The target is a DUF4232 domain-containing protein from an unclassified Streptomyces.

Target sequence: MDCTEDLLTVVVKKVSSPVNHLLIEAVNKGSRTCVLYEFPYMRFTADREEPVEPVEDSSPNAVVTLVPGATAYAGVTTASTDGSGAASGHRATTFGLVMLTEEDGGDQTEAQIPLPGGSLYVEDDSARVTYWQVSRGDALMW

Starting binder sequence: GEVDVYPDDWDAITEEELEQAIRLFRKAIAREKDDDDDDVDEIIVITWFNGRPIIFIYRPPSQ

Modelled complex:
């Protein structure tokens, strides 16, 4: 079965290293094993049609499955470090989130999640999200 | 630490759902403390019931 929002507890935090990163954790709160597809579907600007682009090289070799109580991780780069994305820079207060399924987002409504600290500088053109990983370290190496 | 809670509609949330959300929140925060003691501003914890999110904003105590 697909890991939809109703089967998960999600944790979002900033990490101090790497710079300009968020960590997203998905915990299976249910009693049945579920499958996580691809990457968290997210965007920092609600009227922007395209989501944050995935880091394709982070795609795992095997499908990520969560037994009850297990956690998967995704790393989010929010901005460049060399100023190259500054033209797309702004302060966001929330981000939209949908869990991808075999049928994309299925019946889920895009949830608006507050950003840690109340707001965060983001660059829509530089932002990237990893595929779901089974370890925090793998999620934050991108 | 401070905790803020942001349901979409309090009338739509059952007592059992709220109790479960609080348990899941406490479990999540306990896991985060074991994982890393880095100084972070806020931790966001989201749990859904019937497609409706319950959002906790946890602000760790200052060092």

All structures and binding effects described here were predicted by computation, and none was measured.

Mutant 1 changed the binder by A28→I and I55→T, and its predicted binding was on par with the starting design. In the helix, A28 had only grazed target V11, while isoleucine reached both V11 and T9. On the third strand, threonine kept the contact with target P114. The added contact brought no net gain, and neither change was kept.

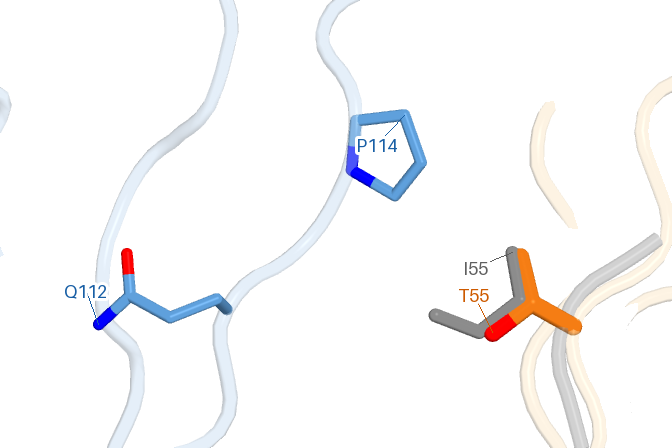
I55→T near target Q112 and P114, with the old side chain gray, the new one orange and target residues blue. The close-ups each come from a single predicted structure, whose polar contacts are dashed; only those that persist from model to model count as bonds in the text.

Mutant 2, with R31→I, I55→S and I57→F, behaved in the model as a far weaker binder. Helix position 31 lost its faint contact with target V27 and T71. S55 still met target P114, but F57 left that proline and only brushed G117, and binder I44 lost its side-chain contact with target V12. Disturbed nonpolar packing may explain the drop, though no single change could be blamed. The starting design stayed.

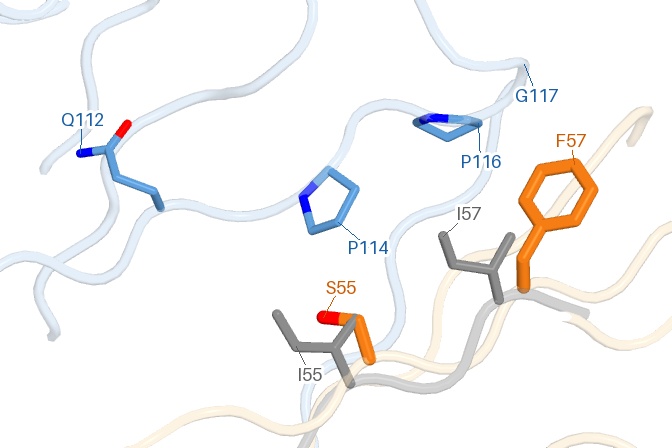
I55→S and I57→F near target Q112, P114, P116 and G117.

Mutant 3 carried the loop changes D37→E and V40→P, which were expected to improve binding. D37 had lacked a stable partner, whereas the longer glutamate formed a salt bridge with target R136. V40 had skimmed target K14, while P40 rested against K13. In this design, binder D38 also paired with target K13 and R136, and binder R31 with target E25. Proline restricts the backbone and may have helped position the acidic loop, but the two changes were not separated. This became the best design so far.

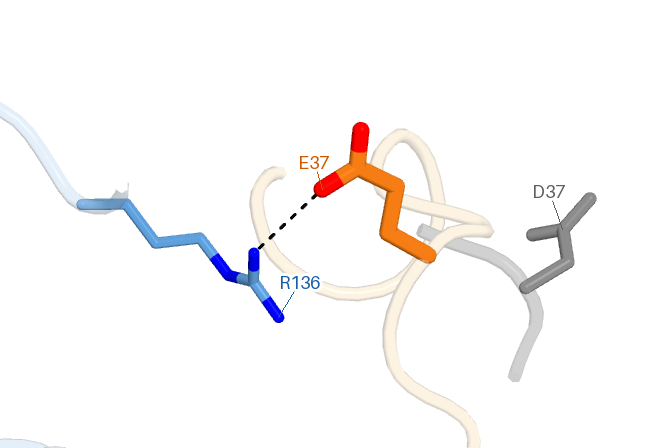
D37→E near target R136, with the old binder laid onto the new pose.

For mutant 4, with Y6→E, R26→E and R52→V, the predicted verdict was weaker binding. None of the original residues had held a lasting target contact, and of the new ones only E6, on the first strand, came near the target, at P114. The contacts did not explain the loss, and the changes were dropped.

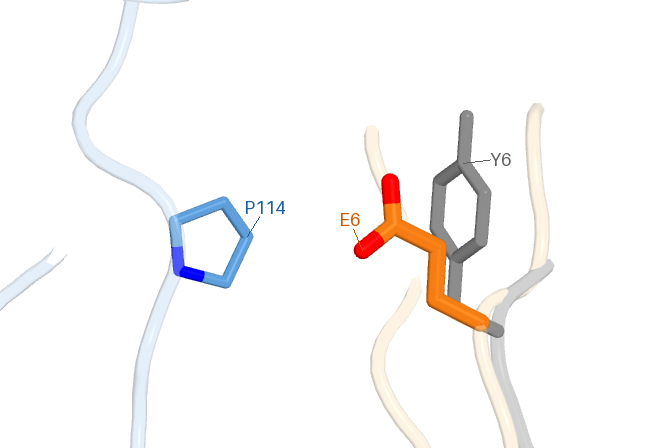
Y6→E near target P114.

Mutant 5, with D11→G and K33→E, was computed to be equivalent to the best design so far. Loop position 11 and helix position 33 had no persistent target contact before or after, which probably explained their tolerance. Neither change was kept.

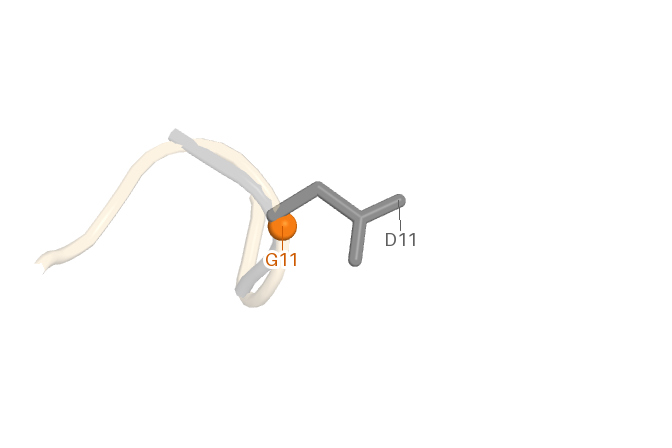
D11→G, with no target residue close enough to draw.

Mutant 6 combined D11→G with L24→D and was expected to leave binding as it was. Position 11 again stayed clear of the target. Helix residue L24 had lain against target K29, and aspartate formed a salt bridge with it instead. A lysine offers both a nonpolar stem and a charged tip, so one kind of contact may simply have replaced another. The pair was set aside.

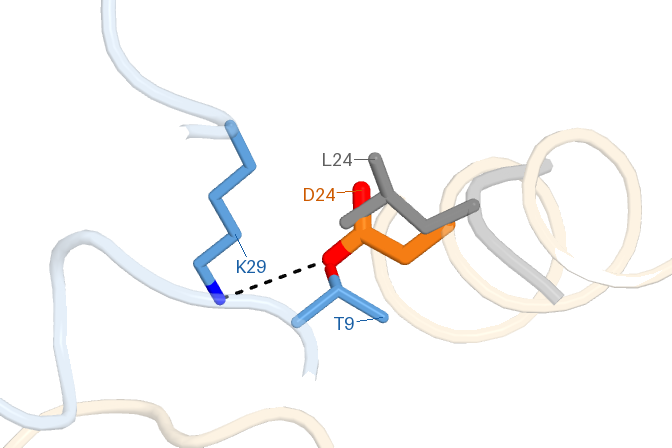
L24→D near target T9 and K29.

Predicted binding of mutant 7, with Y6→Q, E32→Q and D35→A, matched the best design so far. Positions 6 and 35 remained without partners. Helix residue E32 had paired with target K13 while sitting near the like charge of target E25, and neutral glutamine hydrogen-bonded to both. Losing an attraction and a repulsion together may have evened out. Nothing was carried forward.

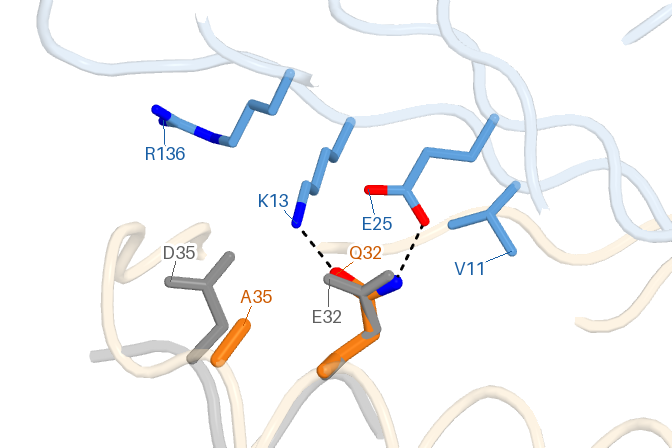
E32→Q and D35→A near target V11, K13, E25 and R136.

Mutant 8, with D38→W, I46→M and T47→Y, was modelled as a severely compromised binder. W38 gave up both salt bridges, to target K13 and R136. On the second strand, M46 kept its backbone pairing with target V10 and added contact with A111, while Y47 leaned on target T9 and K29. Binder R31 and P40 also lost contacts. Removing the acid was a plausible cause, though the larger strand residues could have contributed. All three changes were discarded.

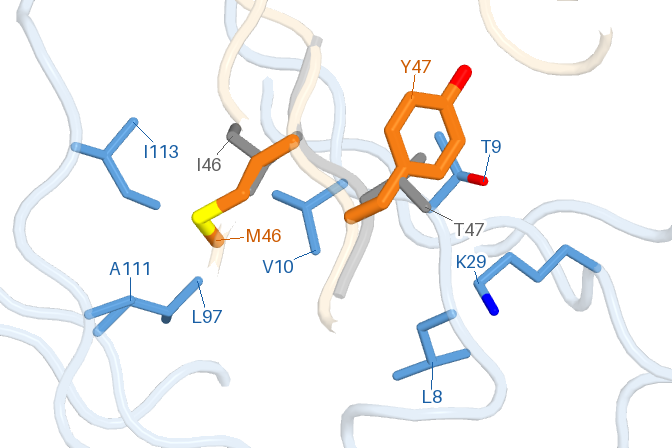
I46→M and T47→Y near target L8, T9, V10, K29, L97, A111 and I113.

Mutant 9, with Y6→E and L24→D, seemed no different in predicted binding. E6 just reached target P114, and D24 again swapped nonpolar contact with target K29 for a salt bridge. Neither was kept, but the result suggested that Y6→E alone had not caused the loss in mutant 4.

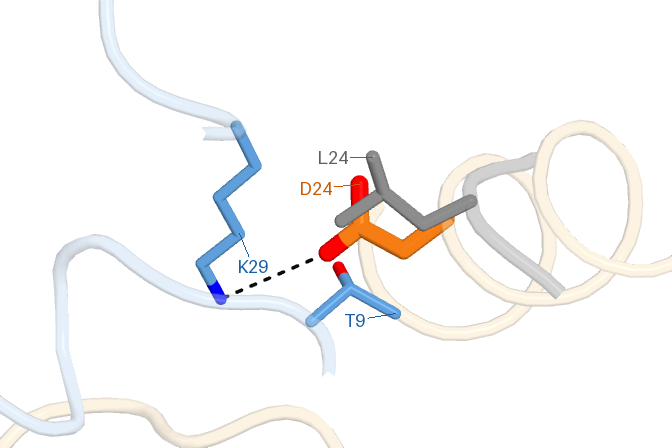
L24→D beside target T9 and K29.

For mutant 10, with R31→H and E37→D, computed binding held steady. R31 had paired with target E25, lain against T71 and hydrogen-bonded to Y73, whereas the shorter histidine only brushed E25 and Y73. D37 fell short of a salt bridge with target R136. Both bridges thus appeared dispensable, perhaps because exposed charges are also well satisfied by water. The best design so far was retained.

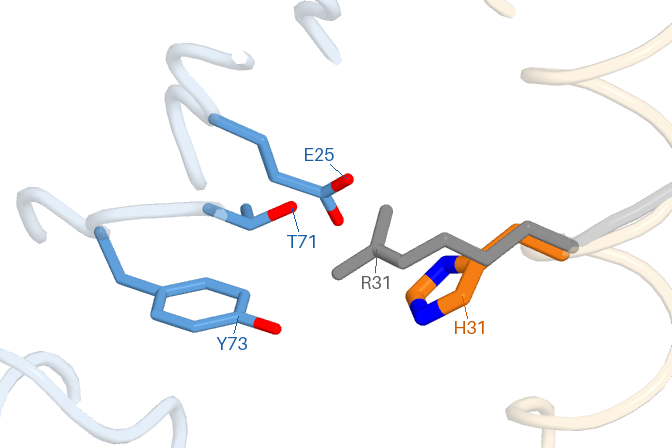
R31→H near target E25, T71 and Y73.

Mutant 11, with L24→V and E37→L, came out level in the prediction and was not adopted. V24 touched target T9 in place of K29, and L37 kept only a glancing contact with target R136. Tolerance of an uncharged residue here suggested that mutant 3 had owed its gain to more than the E37 salt bridge.

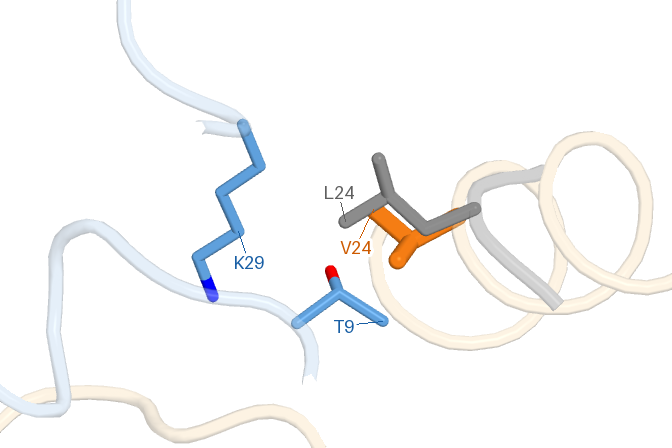
L24→V near target T9 and K29.

Mutant 12, with E37→D and F49→N, was expected to bind about as well as the best design so far. D37 lost hold of target R136, and binder P40 slipped off target K13. On the second strand, F49 had only skirted target D6 and K29, and asparagine stayed loosely near D6, so the ring had probably contributed little. Neither change was kept.

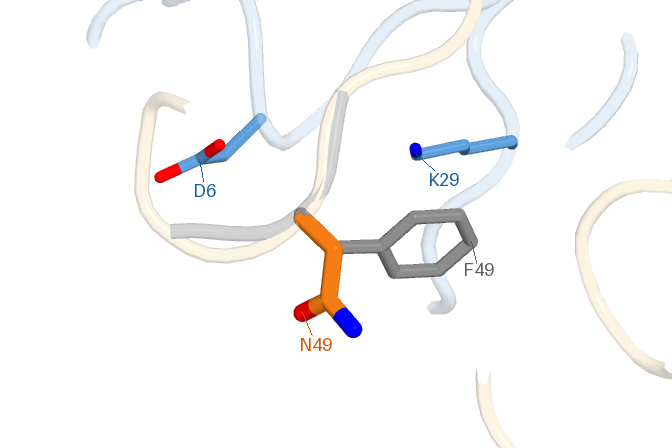
F49→N near target D6 and K29.

Predicted binding of mutant 13, with L24→Q, D38→N and I55→L, was worse than that of the best design so far. Q24 stayed against target K29 and added a hydrogen bond to T9, and L55 still met target P114. N38, similar to aspartate in size but uncharged, lost the bridges to target K13 and R136. Together with mutant 8, this pointed to the charge at position 38, although neither mutant isolated it. The changes were dropped.

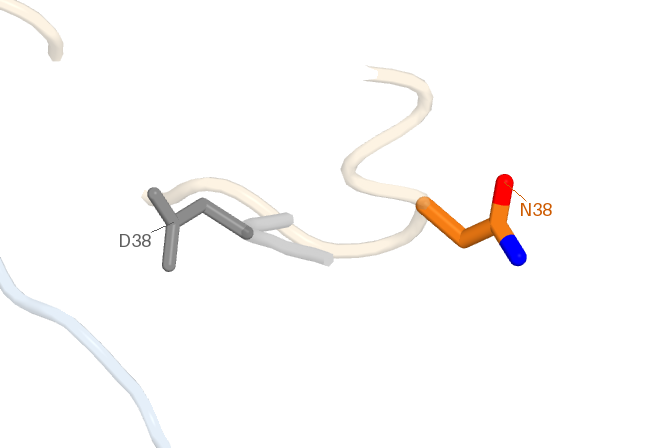
D38→N, with the old binder laid onto the new pose and no target residue close enough to draw.

Mutant 14, with E32→V, I43→N and V45→I, behaved in the model as a much poorer binder and was discarded. V32 lost the salt bridge to target K13. On the second strand, N43 met target K13 and I45 pressed on V11, where the old residues had made only light contact. These neighbors flank I44, which pairs with the target's backbone, and asparagine favors strands less than isoleucine does. A destabilized strand was therefore one possible explanation.

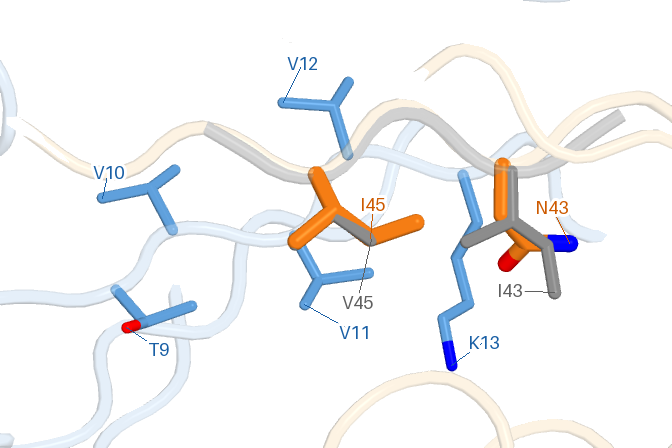
V45→I and I43→N near target T9, V10, V11, V12 and K13.

Mutant 15, with E32→L and E37→D, showed no apparent change in modelled binding and was not kept. The salt bridges from these positions to target K13 and R136 both disappeared, as did the repulsion between binder E32 and target E25. As with glutamine, position 32 managed without a charge, so that loss alone was unlikely to explain mutant 14.

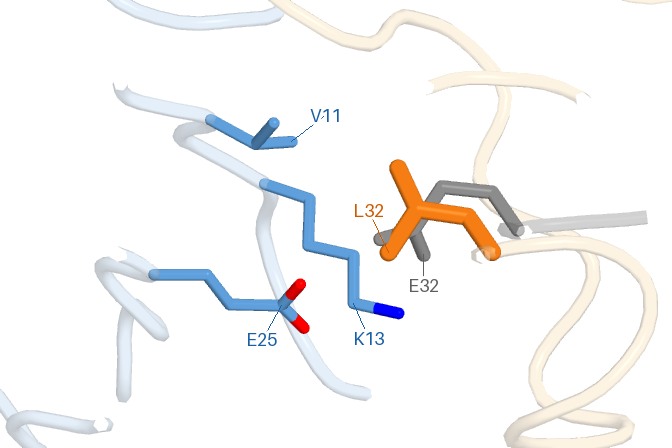
E32→L near target V11, K13 and E25.

For mutant 16, with P7→V, E19→R and L24→D, the computed verdict was improved binding. D24 paired with target K29, as it had without benefit in mutants 6 and 9. Position 7 on the first strand and position 19 in the helix had no stable target contact before or after, so contacts did not explain the gain. Valine suits a strand better than proline and may have steadied the fold. All three changes entered the best design so far.

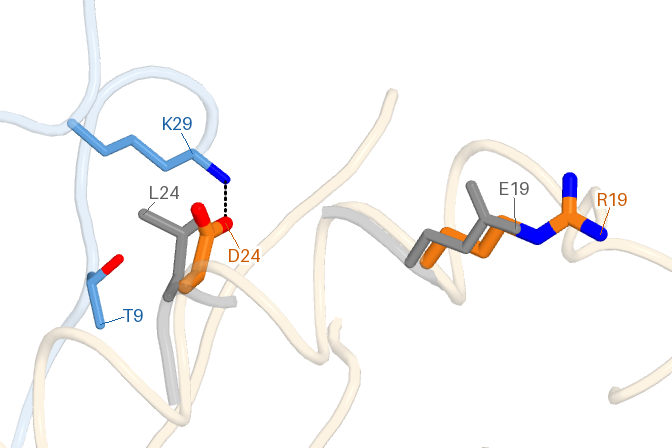
L24→D and E19→R, with target T9 and K29.

Mutant 17, with D24→G, A28→L and E37→Y, was expected to weaken binding. G24 lost the bridge to target K29, L28 made fuller contact with target T9 and V11, and Y37 lay against target R136 without a salt bridge. Since several other residues had been tolerated at position 24, glycine may have hurt by removing the side chain altogether or loosening the helix, though it was not tested alone. The changes were dropped.

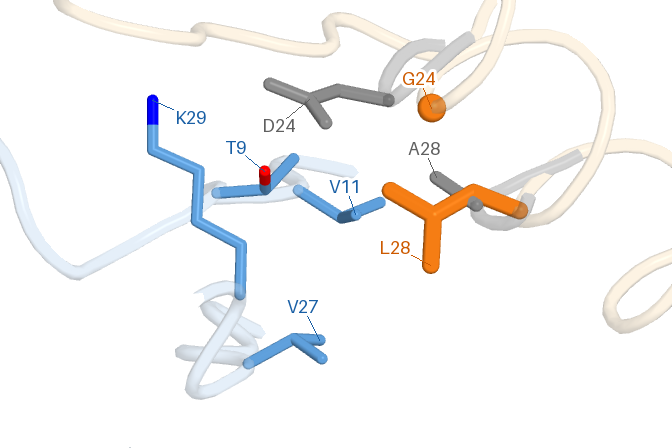
A28→L and D24→G near target T9, V11, V27 and K29.

Mutant 18, with R26→E and D36→G, was on par with the best design so far in predicted binding and was not adopted. Neither the helix position nor the loop position engaged the target before or after. With Y6→E also tolerated elsewhere, R52→V or the combination itself became the likelier cause of the loss in mutant 4.

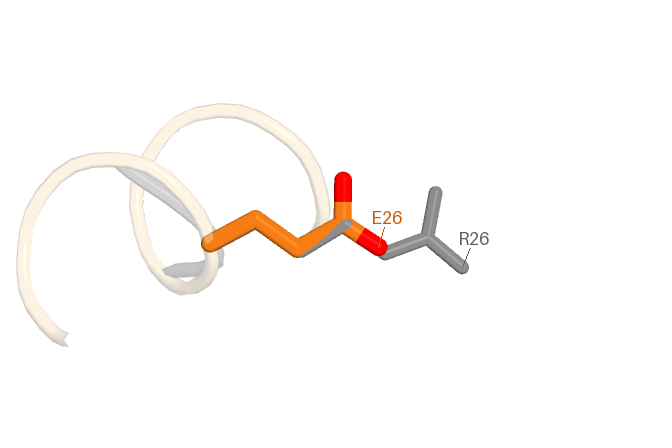
R26→E, with no target residue close enough to draw.

The best design overall was mutant 16, which differed from the start by P7→V, E19→R, L24→D, D37→E and V40→P. It was predicted to bind far better than the start, with a confidently modelled interface.

Final binder sequence: GEVDVYVDDWDAITEEELRQAIRDFRKAIAREKDDDEDDPDEIIVITWFNGRPIIFIYRPPSQ

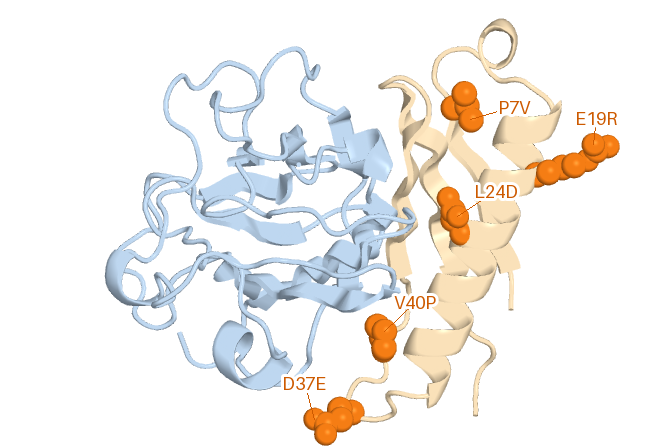
The whole final complex, with the target pale blue, the binder pale orange and the side chains that differ from the start as orange spheres.

The predictions favored a binder that paired a strand with the target's backbone, binder I44 with target V12 and binder I46 with target V10. Branched nonpolar side chains at binder positions 44, 46, 55 and 57 covered target V10, I113, P114 and P116, although threonine was tolerated at 55. Binder W48 met target E5, V10 and K29, and the following loop hydrogen-bonded to target D6. I44, W48 and that loop were never varied, so their importance was inferred from structure alone.

Among charged contacts, the predictions most favored an acid at binder position 38, between target K13 and R136, in a loop containing P40. The salt bridges from positions 24, 31, 32 and 37 appeared replaceable, and strand-friendly V7 with R19 accompanied a gain without touching the target. Changes to avoid, each seen only in combination, included neutralizing D38, putting glycine at 24 or phenylalanine at 57, and altering the paired strand at 43, 45, 46 or 47, even where the new side chain added contact.